The target is tRNA threonylcarbamoyladenosine biosynthesis protein TsaE.

Target sequence: MSTLKIESLDKIHEAAKEFIAGMDDRTVFAFYGPMGAGKTTFIKAICEELGVEDVINSPTFAIINEYRSDTTGELIYHFDFYRINKLSEAEDIGTEDYFYSGALCFIEWPEKIDELLPGDVVDVTISENPDGSRTVEVK

Starting nanobody, numbered sequentially along the chain: QWQLVESGGGLVQAGGSLRLSCTASGFTFSDYSMGWYRQTAGNEREWVAFIYSVGYKRYADSVKGRFTISRDNAKNTVYLQMNSLKPEDTAVYYCAAFDGRTKELSWGQGTPVTVSS

Co-folded model of the target and the binder:
């Protein structure tokens, strides 16, 4: 378990570097926190530090975004399950295949697909502090 | 005076090991992410292994479990430990530094590795 702080938007890339330093060999990260906590912004900063410039494919209309690292050529997946209503929607697009692929997977709204998460998923919780900074807990 | 100099290449029998080194000068090494790439005649350069400035490591599928990337920031050096070498690992191996500001790789001169059957 580790904790890091996003002091401000200007410091988000420093926090992303700290997050990356703690990823080790783990690949599937589930991001929890309320809408507006900064989950999407932080995930994008992480991907940018891993060498991603742009989305190269969104095969499921923004539920799954496929990114490519410019340094390694590896694919990185960013999921946003906010708009799904049934687990079968996530099953039908082959969500589990991504989690077991060995690629980095960053998941927003994982509670929508709890049953599909691998047993070794890393839970990441983002919460807003009274001063506007964010605390990120990585379990 | 920005330089990357690879060393440690050579001829080795299949199943053997080599350790490549890449020493950097002319920049603040600890701020840069570093990688190893390789190229065979007539083909494009392919990624082999990458180590981010923060120590996070990634490997191409073809070398996972056999190759290990590491860095020693005090010596401005990145290493590639290559074990269980195969003839298909034969290539010129290049060290590269990734500049996160320009999004560009800067390359060394290369060190040839030949794996005989």
């Amino acid at each position: 378990m580790s904790t890091l702080k996003i002091e401000s938007l200007d410091k988000i890339h420093e926090a992303a570097k700290e997050f990356i330093a703690g990823m080790d060999d783990r690949t599937v990260f589930a991001f929890y926190g309320p809408m507006g906590a900064g989950k999407t912004t932080f995930i994008k900063a992480i991907c940018e530090e891993l060498g991603v410039e742009d989305v190269i494919n969104s095969p499921t209309f923004a539920i799954i975004n496929e990114y490519r690292s410019d340094t390694t050529g590896e694919l990185i997946y960013h999921f946003d399950f906010y708009r799904i209503n049934k687990l079968s929607e996530a099953e039908d697009i082959g969500t589990e295949d991504y989690f077991y692929s060995g690629a980095l997977c960053f998941i927003e709204w994982p509670e929508k697909i709890d049953e599909l998460l691998p047993g070794d998923v890393v839970d990441v919780t983002i919460s807003e502090n009274p001063d506007g900074s964010r605390t990120v807990e990585v379990k | 005076q920005w330089q990357l100099v690879e060393s440690g290449g050579g001829l080795v029998q299949a199943g053997g090991s080599l350790r490549l080194s890449c020493t950097a000068s002319g920049f603040t090494f600890s701020d840069y992410s570093m990688g190893w790439y390789r190229q065979t005649a007539g083909n494009e350069r392919e990624w082999v292994a990458f180590i981010y400035s923060v120590g996070y490591k990634r490997y191409a599928d073809s070398v996972k479990g056999r190759f290990t990337i590491s860095r020693d920031n005090a010596k401005n050096t990145v290493y590639l430990q290559m074990n269980s070498l195969k003839p298909e690992d034969t290539a010129v191996y290049y060290c590269a530094a990734f500049d996160g500001r320009t999004k560009e790789l800067s390359w060394g001169q290369g060190t040839p590795v030949t794996v005989s059957s």

All the structures and binding effects described here are computed predictions, not measurements.

The V54S variant is predicted to engage the target far less strongly than the starting design, which serves as the reference. The binder's V54, in CDR2, rests against K17, I20 and A21 on a target helix, and with serine there the complex cannot be modelled reliably. Serine is smaller and polar, so it probably gives up the hydrophobic fit that valine provides.

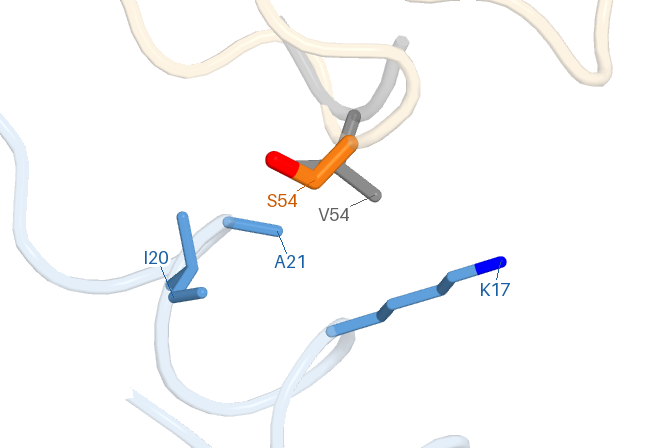
V54S beside target K17, I20 and A21, with the old side chain in gray, the new one in orange and the target's residues in blue. Throughout, dashed lines are the polar contacts of just the one model drawn; the text counts only contacts that most of the models share.

For the G55A variant, the predicted strength of binding stays about the same. Neither glycine nor alanine makes a lasting contact with the target from this CDR2 position, so the loop seems to accept a methyl group without profiting from it. The reference keeps glycine.

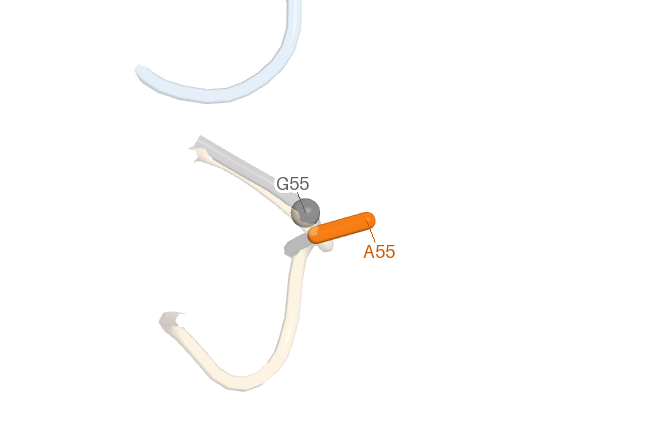
G55A, with no target residue near enough to be drawn.

The way I see it, F50Q is a large loss for predicted binding. The binder's F50, also in CDR2, lies against T71 and T72 in a target loop, and the glutamine variant finds no convincing placement. A flexible, polar amide is presumably a poor substitute for a ring that can cover the threonines' nonpolar surfaces.

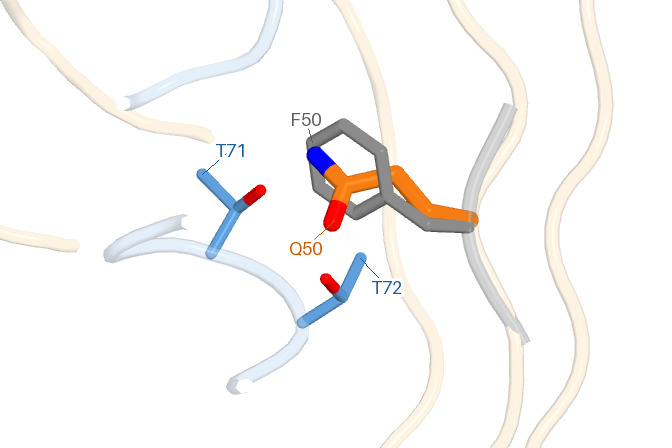
F50Q laid onto the reference pose, with target T71 and T72.

With F98Y, predicted affinity improves greatly over the reference. This CDR3 residue leans on target T71 whether it is phenylalanine or tyrosine, so the contacts do not account for the gain. The added hydroxyl may suit the polar surroundings of that loop, but this is a guess. The F98Y variant becomes the reference.

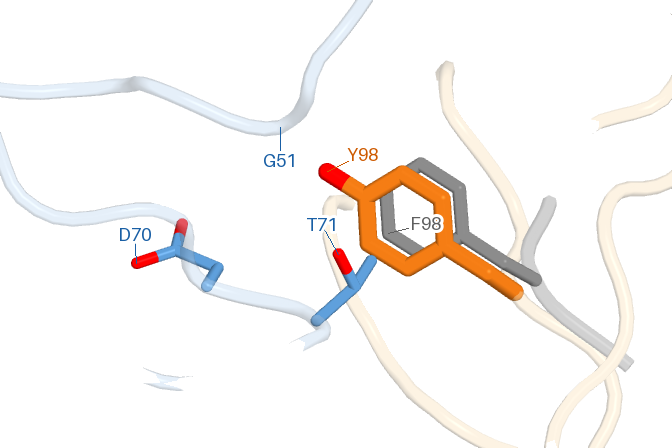
F98Y with target G51, D70 and T71.

The thing to know about S33D/L105F is that it strengthens the modelled interaction with the target. Neither of the original binder residues holds a steady contact. Now D33, in CDR1, just grazes target E49, while F105, in CDR3, brings another ring against target T71. The ring looks the likelier contributor, since an aspartate has no obvious attraction to a glutamate, but this variant cannot separate them. Both mutations pass into the new reference.

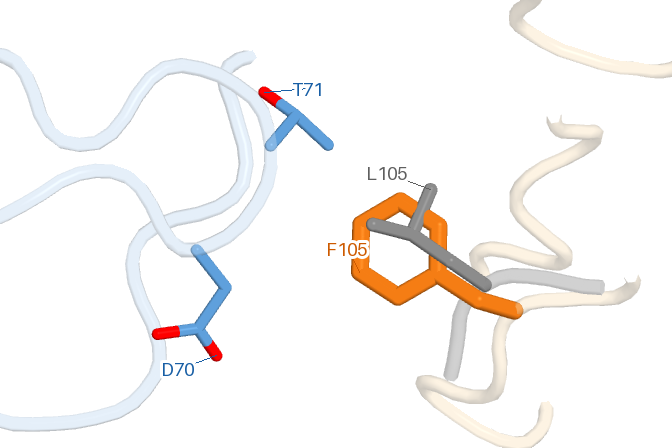
L105F with target D70 and T71.

The R58L/Y98G variant is expected to hold the target far less strongly than the reference does. Leucine cannot form the salt bridge between the binder's R58, in CDR2, and target E74, and glycine leaves no side chain where Y98 meets target T71. No dependable complex emerges, and either loss could be responsible.

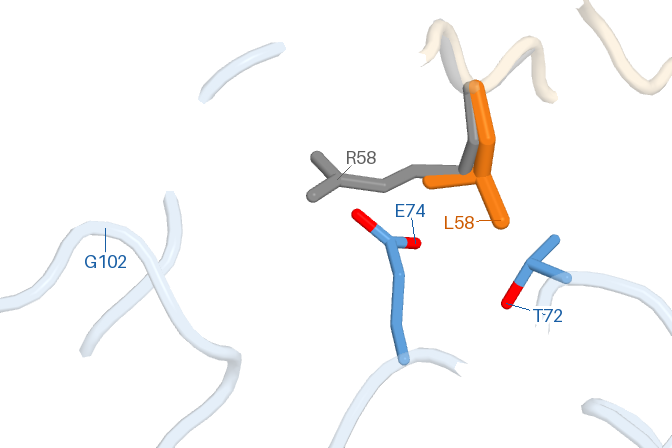
R58L laid onto the reference pose, with target T72, E74 and G102.

For F50K/Y52I/Y56H/F105H, the computed strength of binding shrinks drastically. In the reference's CDR2, Y52 sits against target L50 and hydrogen-bonds to its backbone and to target T71, while Y56 covers target I20, M23 and L50. The binder's F50 and F105 both meet the threonine loop. The variant has no trustworthy bound arrangement, probably because so much aromatic packing is disturbed at once, though I cannot single out a mutation.

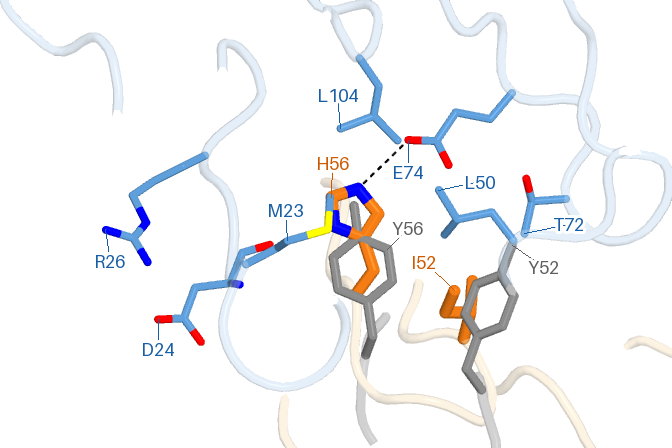
Y56H and Y52I, with target residues including M23, D24, L50 and T72.

I read M34T/V54E/Y98F/R101E as a heavy loss for predicted binding. Binder positions 34 and 101 have no steady contact before or after, and F98 still touches target T71, although it undoes a favorable mutation. E54 stays on the target helix but brings its negative charge close to target E49. The binder's Y56 also shifts, leaving target L50 for D24, L104 and a hydrogen bond to the backbone of R26. Charge repulsion and the missing hydroxyl at 98 are both plausible causes.

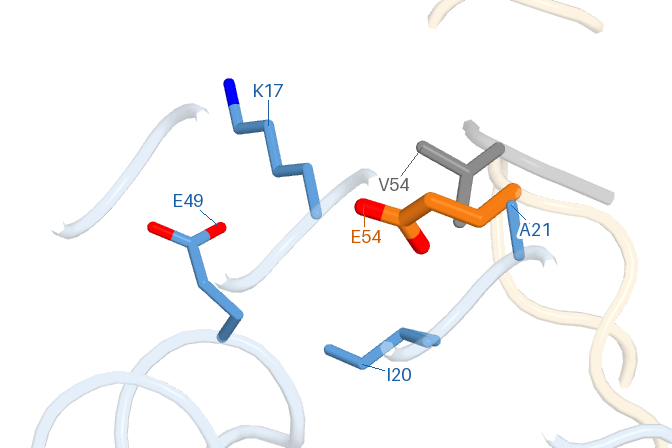
V54E with target K17, I20, A21 and E49.

With F50V, predicted affinity is diminished relative to the reference. Valine keeps the contact with target T72 but no longer reaches T71, and a new contact between the binder's Y98 and target D70 does not make up the difference. Taken with F50Q, this suggests that position 50 needs the breadth of a ring as well as nonpolar character.

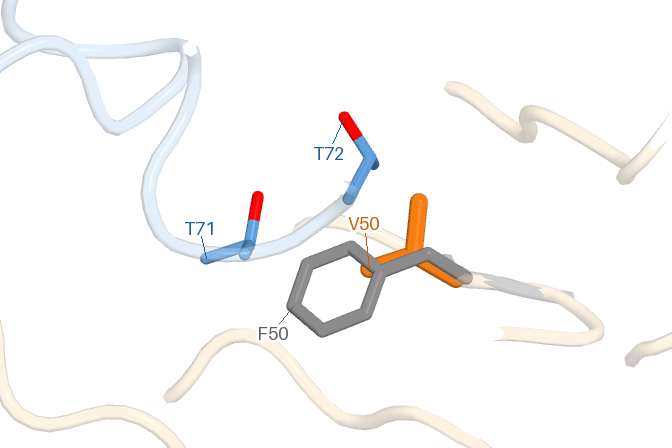
F50V with target T71 and T72.

What matters about Y52F/K57R/Y98F/F105L is that it severely weakens the predicted interaction. The mutations look conservative, yet the binder can no longer be placed with confidence. Y52F removes the hydroxyl available for hydrogen bonds to target L50 and T71, while Y98F and F105L reverse earlier changes beside T71. The binder's K57 has no stable contact to lose. I suspect that several small losses around the threonine loop add up.

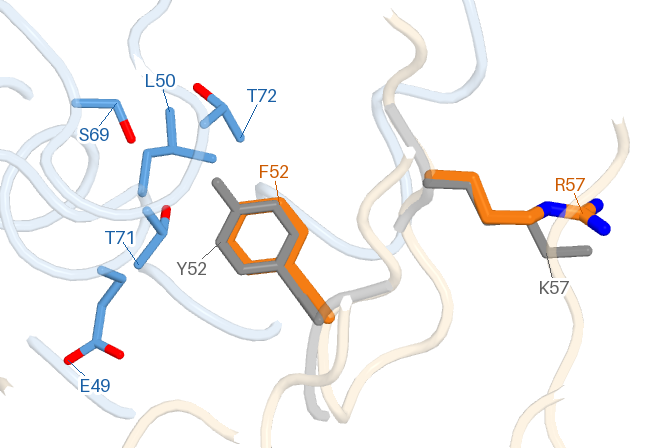
Y52F and K57R, with target E49, L50, S69, T71 and T72.

The R58W variant is modelled as engaging the target far less strongly than the reference. Tryptophan spreads across target S69, T72, E74, I76 and L104, but the salt bridge to E74 is gone. Touching more of the surface apparently does not compensate for depriving that carboxylate of its positive partner.

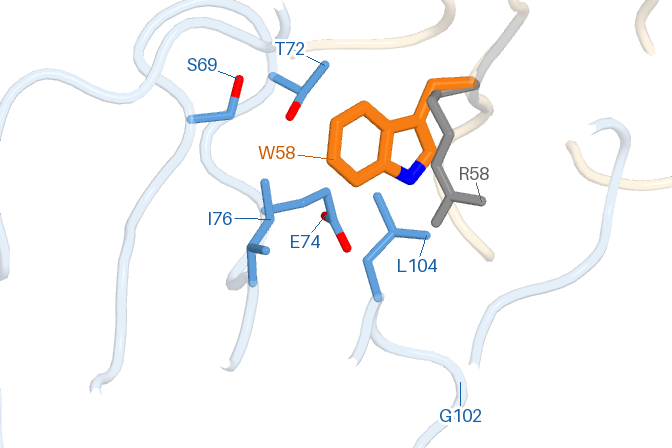
R58W with target S69, T72, E74, I76, G102 and L104.

For V54E alone, the predicted strength of binding falls steeply. Glutamate still lies along target K17, I20 and A21, and the binder's Y56 even picks up target D24 and L104. One might expect the lysine to welcome an acid, but the new carboxylate is again near target E49. Repulsion, together with the cost of putting a charge against nonpolar side chains, is the likely explanation, and the earlier serine result also points to a dislike of polarity here.

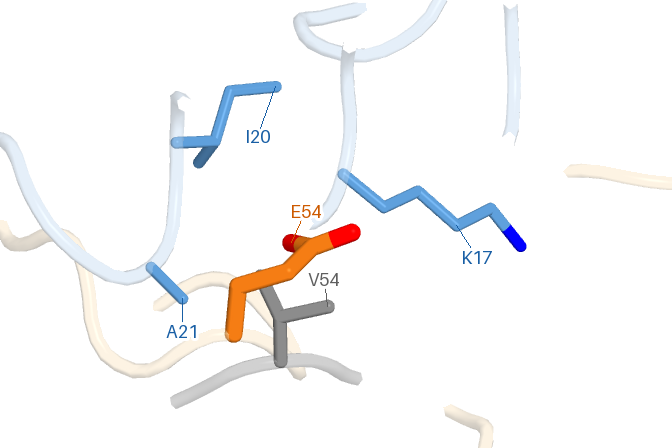
V54E with target K17, I20 and A21.

To my eye, V54L/Y56H is a loss for computed binding. Leucine keeps target K17 and A21 but trades I20 for E18, and histidine keeps target I20 and M23 but trades L50 for D24. The binder's Y52 loses its hydrogen bonds to target L50 and T71 as it meets I20, and Y98 gains target G51. Together the mutations seem to nudge CDR2 out of its seat on the hydrophobic patch.

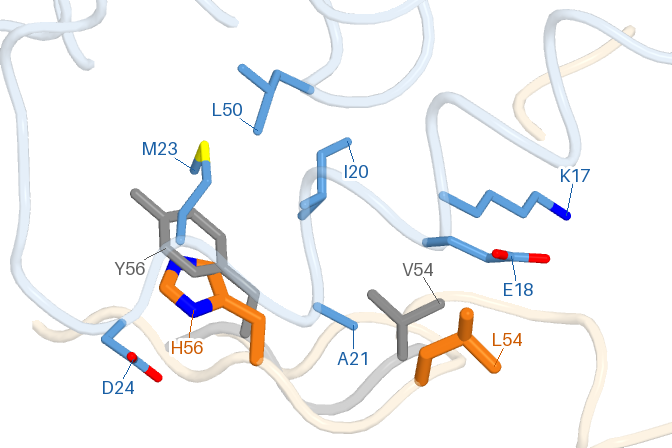
Y56H and V54L, with target K17, E18, I20, A21, M23, D24 and L50.

With F105T, expected affinity drops far below that of the reference. Threonine makes no sustained contact where the phenyl ring meets target T71, and the hydrogen bond from the binder's Y52 to T71 disappears too. This isolates position 105, and suggests that its ring helps hold the target loop where CDR2 can bond to it.

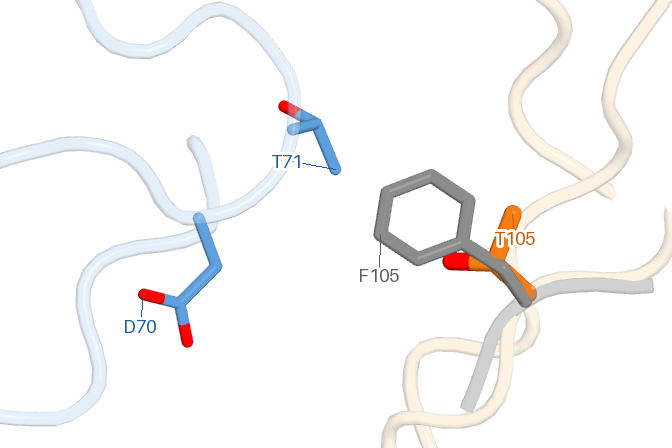
F105T with target D70 and T71.

The point about Y52F/V54L/Y98W/D99N is that it weakens the modelled interaction. The binder's F52 rests on target I20 and L50 without the tyrosine's hydrogen bonds, L54 again exchanges target I20 for E18, and Y56 loses target L50. In CDR3, W98 keeps the contact with target T71, and position 99 remains without a steady partner. The contact changes point toward CDR2, although the mutations cannot be weighed separately.

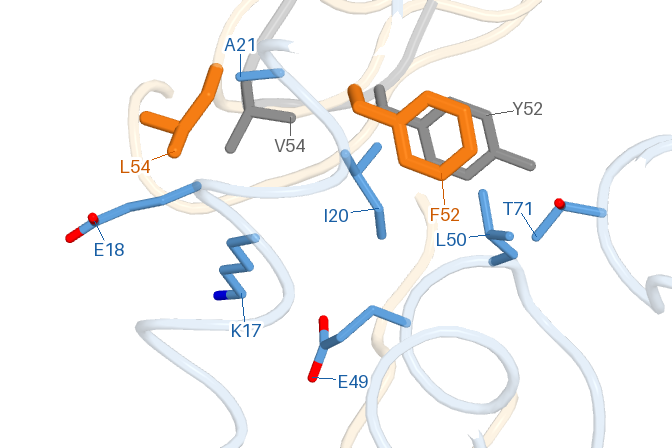
Y52F and V54L, with target K17, E18, I20, A21, E49, L50 and T71.

The F105V variant is predicted to bind far less strongly than the reference. As with threonine, the contact with target T71 vanishes, along with the hydrogen bond that the binder's Y52 makes to it. Valine has much the same shape as threonine but is nonpolar, so the shared problem is probably short reach rather than polarity.

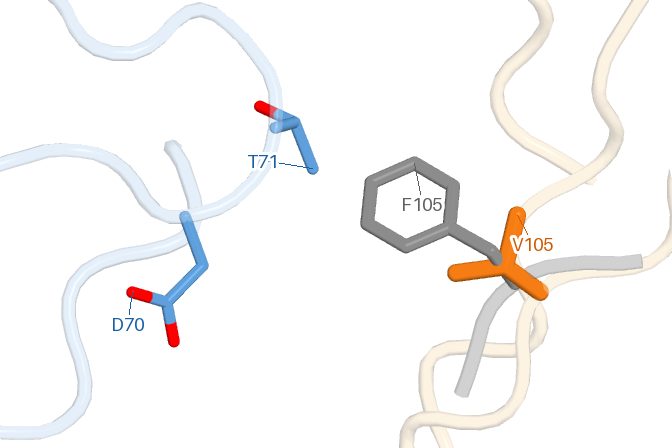
F105V with target D70 and T71.

For R58N, the computed strength of binding shrinks sharply. Asparagine still hydrogen-bonds to target E74, but as a short, neutral amide it cannot form a salt bridge. Alongside the tryptophan result, this argues that arginine's charge, and perhaps its length, is what counts at this position.

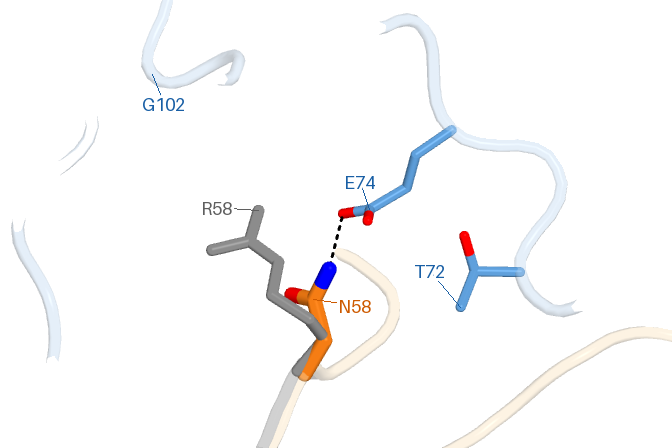
R58N with target T72, E74 and G102.

As I see it, F50W/Y52W/Y59F/Y98W is a gain for predicted binding. The binder's W50 retains target T71 and T72. W52 stays against target L50, adds T72, and replaces the tyrosine's hydrogen bonds with one to the backbone of target E49. W98 spans target D70 and T71, while binder position 59 only brushes target E74 before and after. The larger indoles plausibly cover the loop more fully while keeping a hydrogen-bond donor at 52, but the credit belongs to the set. This variant becomes the reference.

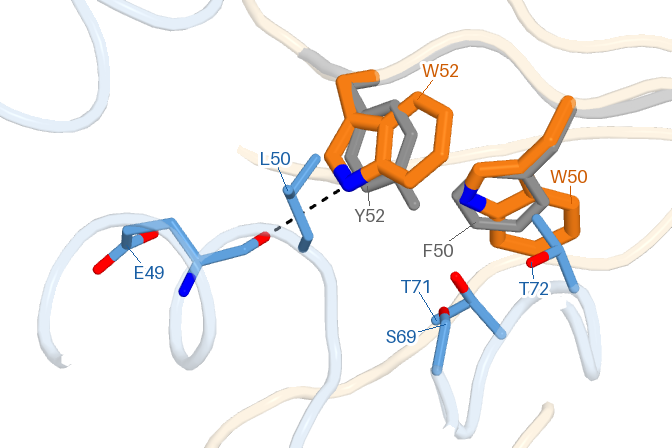
Y52W and F50W, with target E49, L50, S69, T71 and T72.

That last variant is the best overall. It carries S33D/F50W/Y52W/Y59F/F98W/L105F relative to the starting design, is predicted to bind far more strongly, and has a confidently modelled interface.

Final sequence: QWQLVESGGGLVQAGGSLRLSCTASGFTFSDYDMGWYRQTAGNEREWVAWIWSVGYKRFADSVKGRFTISRDNAKNTVYLQMNSLKPEDTAVYYCAAWDGRTKEFSWGQGTPVTVSS

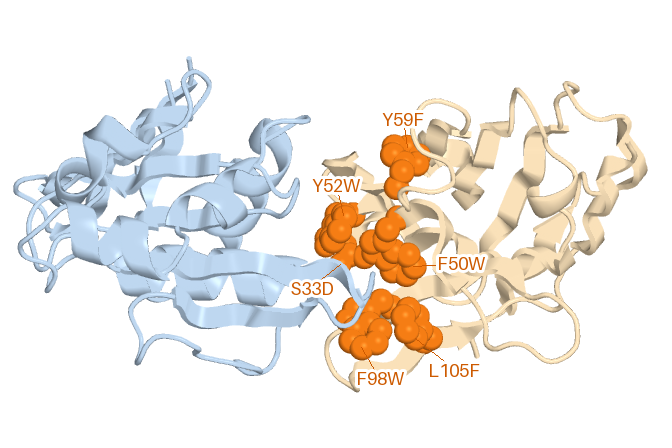
The whole final complex, with the target in pale blue, the binder in pale orange and the side chains that differ from the start as orange spheres.

What the predictions favor against TsaE is, first, a cluster of aromatic rings around the target loop from D70 to T72. Binder position 50 does well with phenylalanine, 98 with tyrosine and 105 with phenylalanine, and tryptophan serves at 50 and 98 in the best combination. The framework joins in, with Y37 hydrogen-bonding to the backbone of target T71 and W47 lying against target T72 and E74, though neither is varied here. At binder position 52, the favored designs have a ring that can also donate a hydrogen bond to the target backbone at E49 or L50, meaning tyrosine or tryptophan.

Elsewhere, the predictions favor a compact, nonpolar valine at binder position 54 against target K17, I20 and A21, tyrosine at 56 over target I20, M23 and L50, and arginine at 58 to pair with target E74. They argue against a polar or acidic residue at 54, a neutral one at 58, and giving up the ring at 50 or 105. Phenylalanine at 52, leucine at 54 and histidine at 56 also look unfavorable, although each appears only in company with other mutations.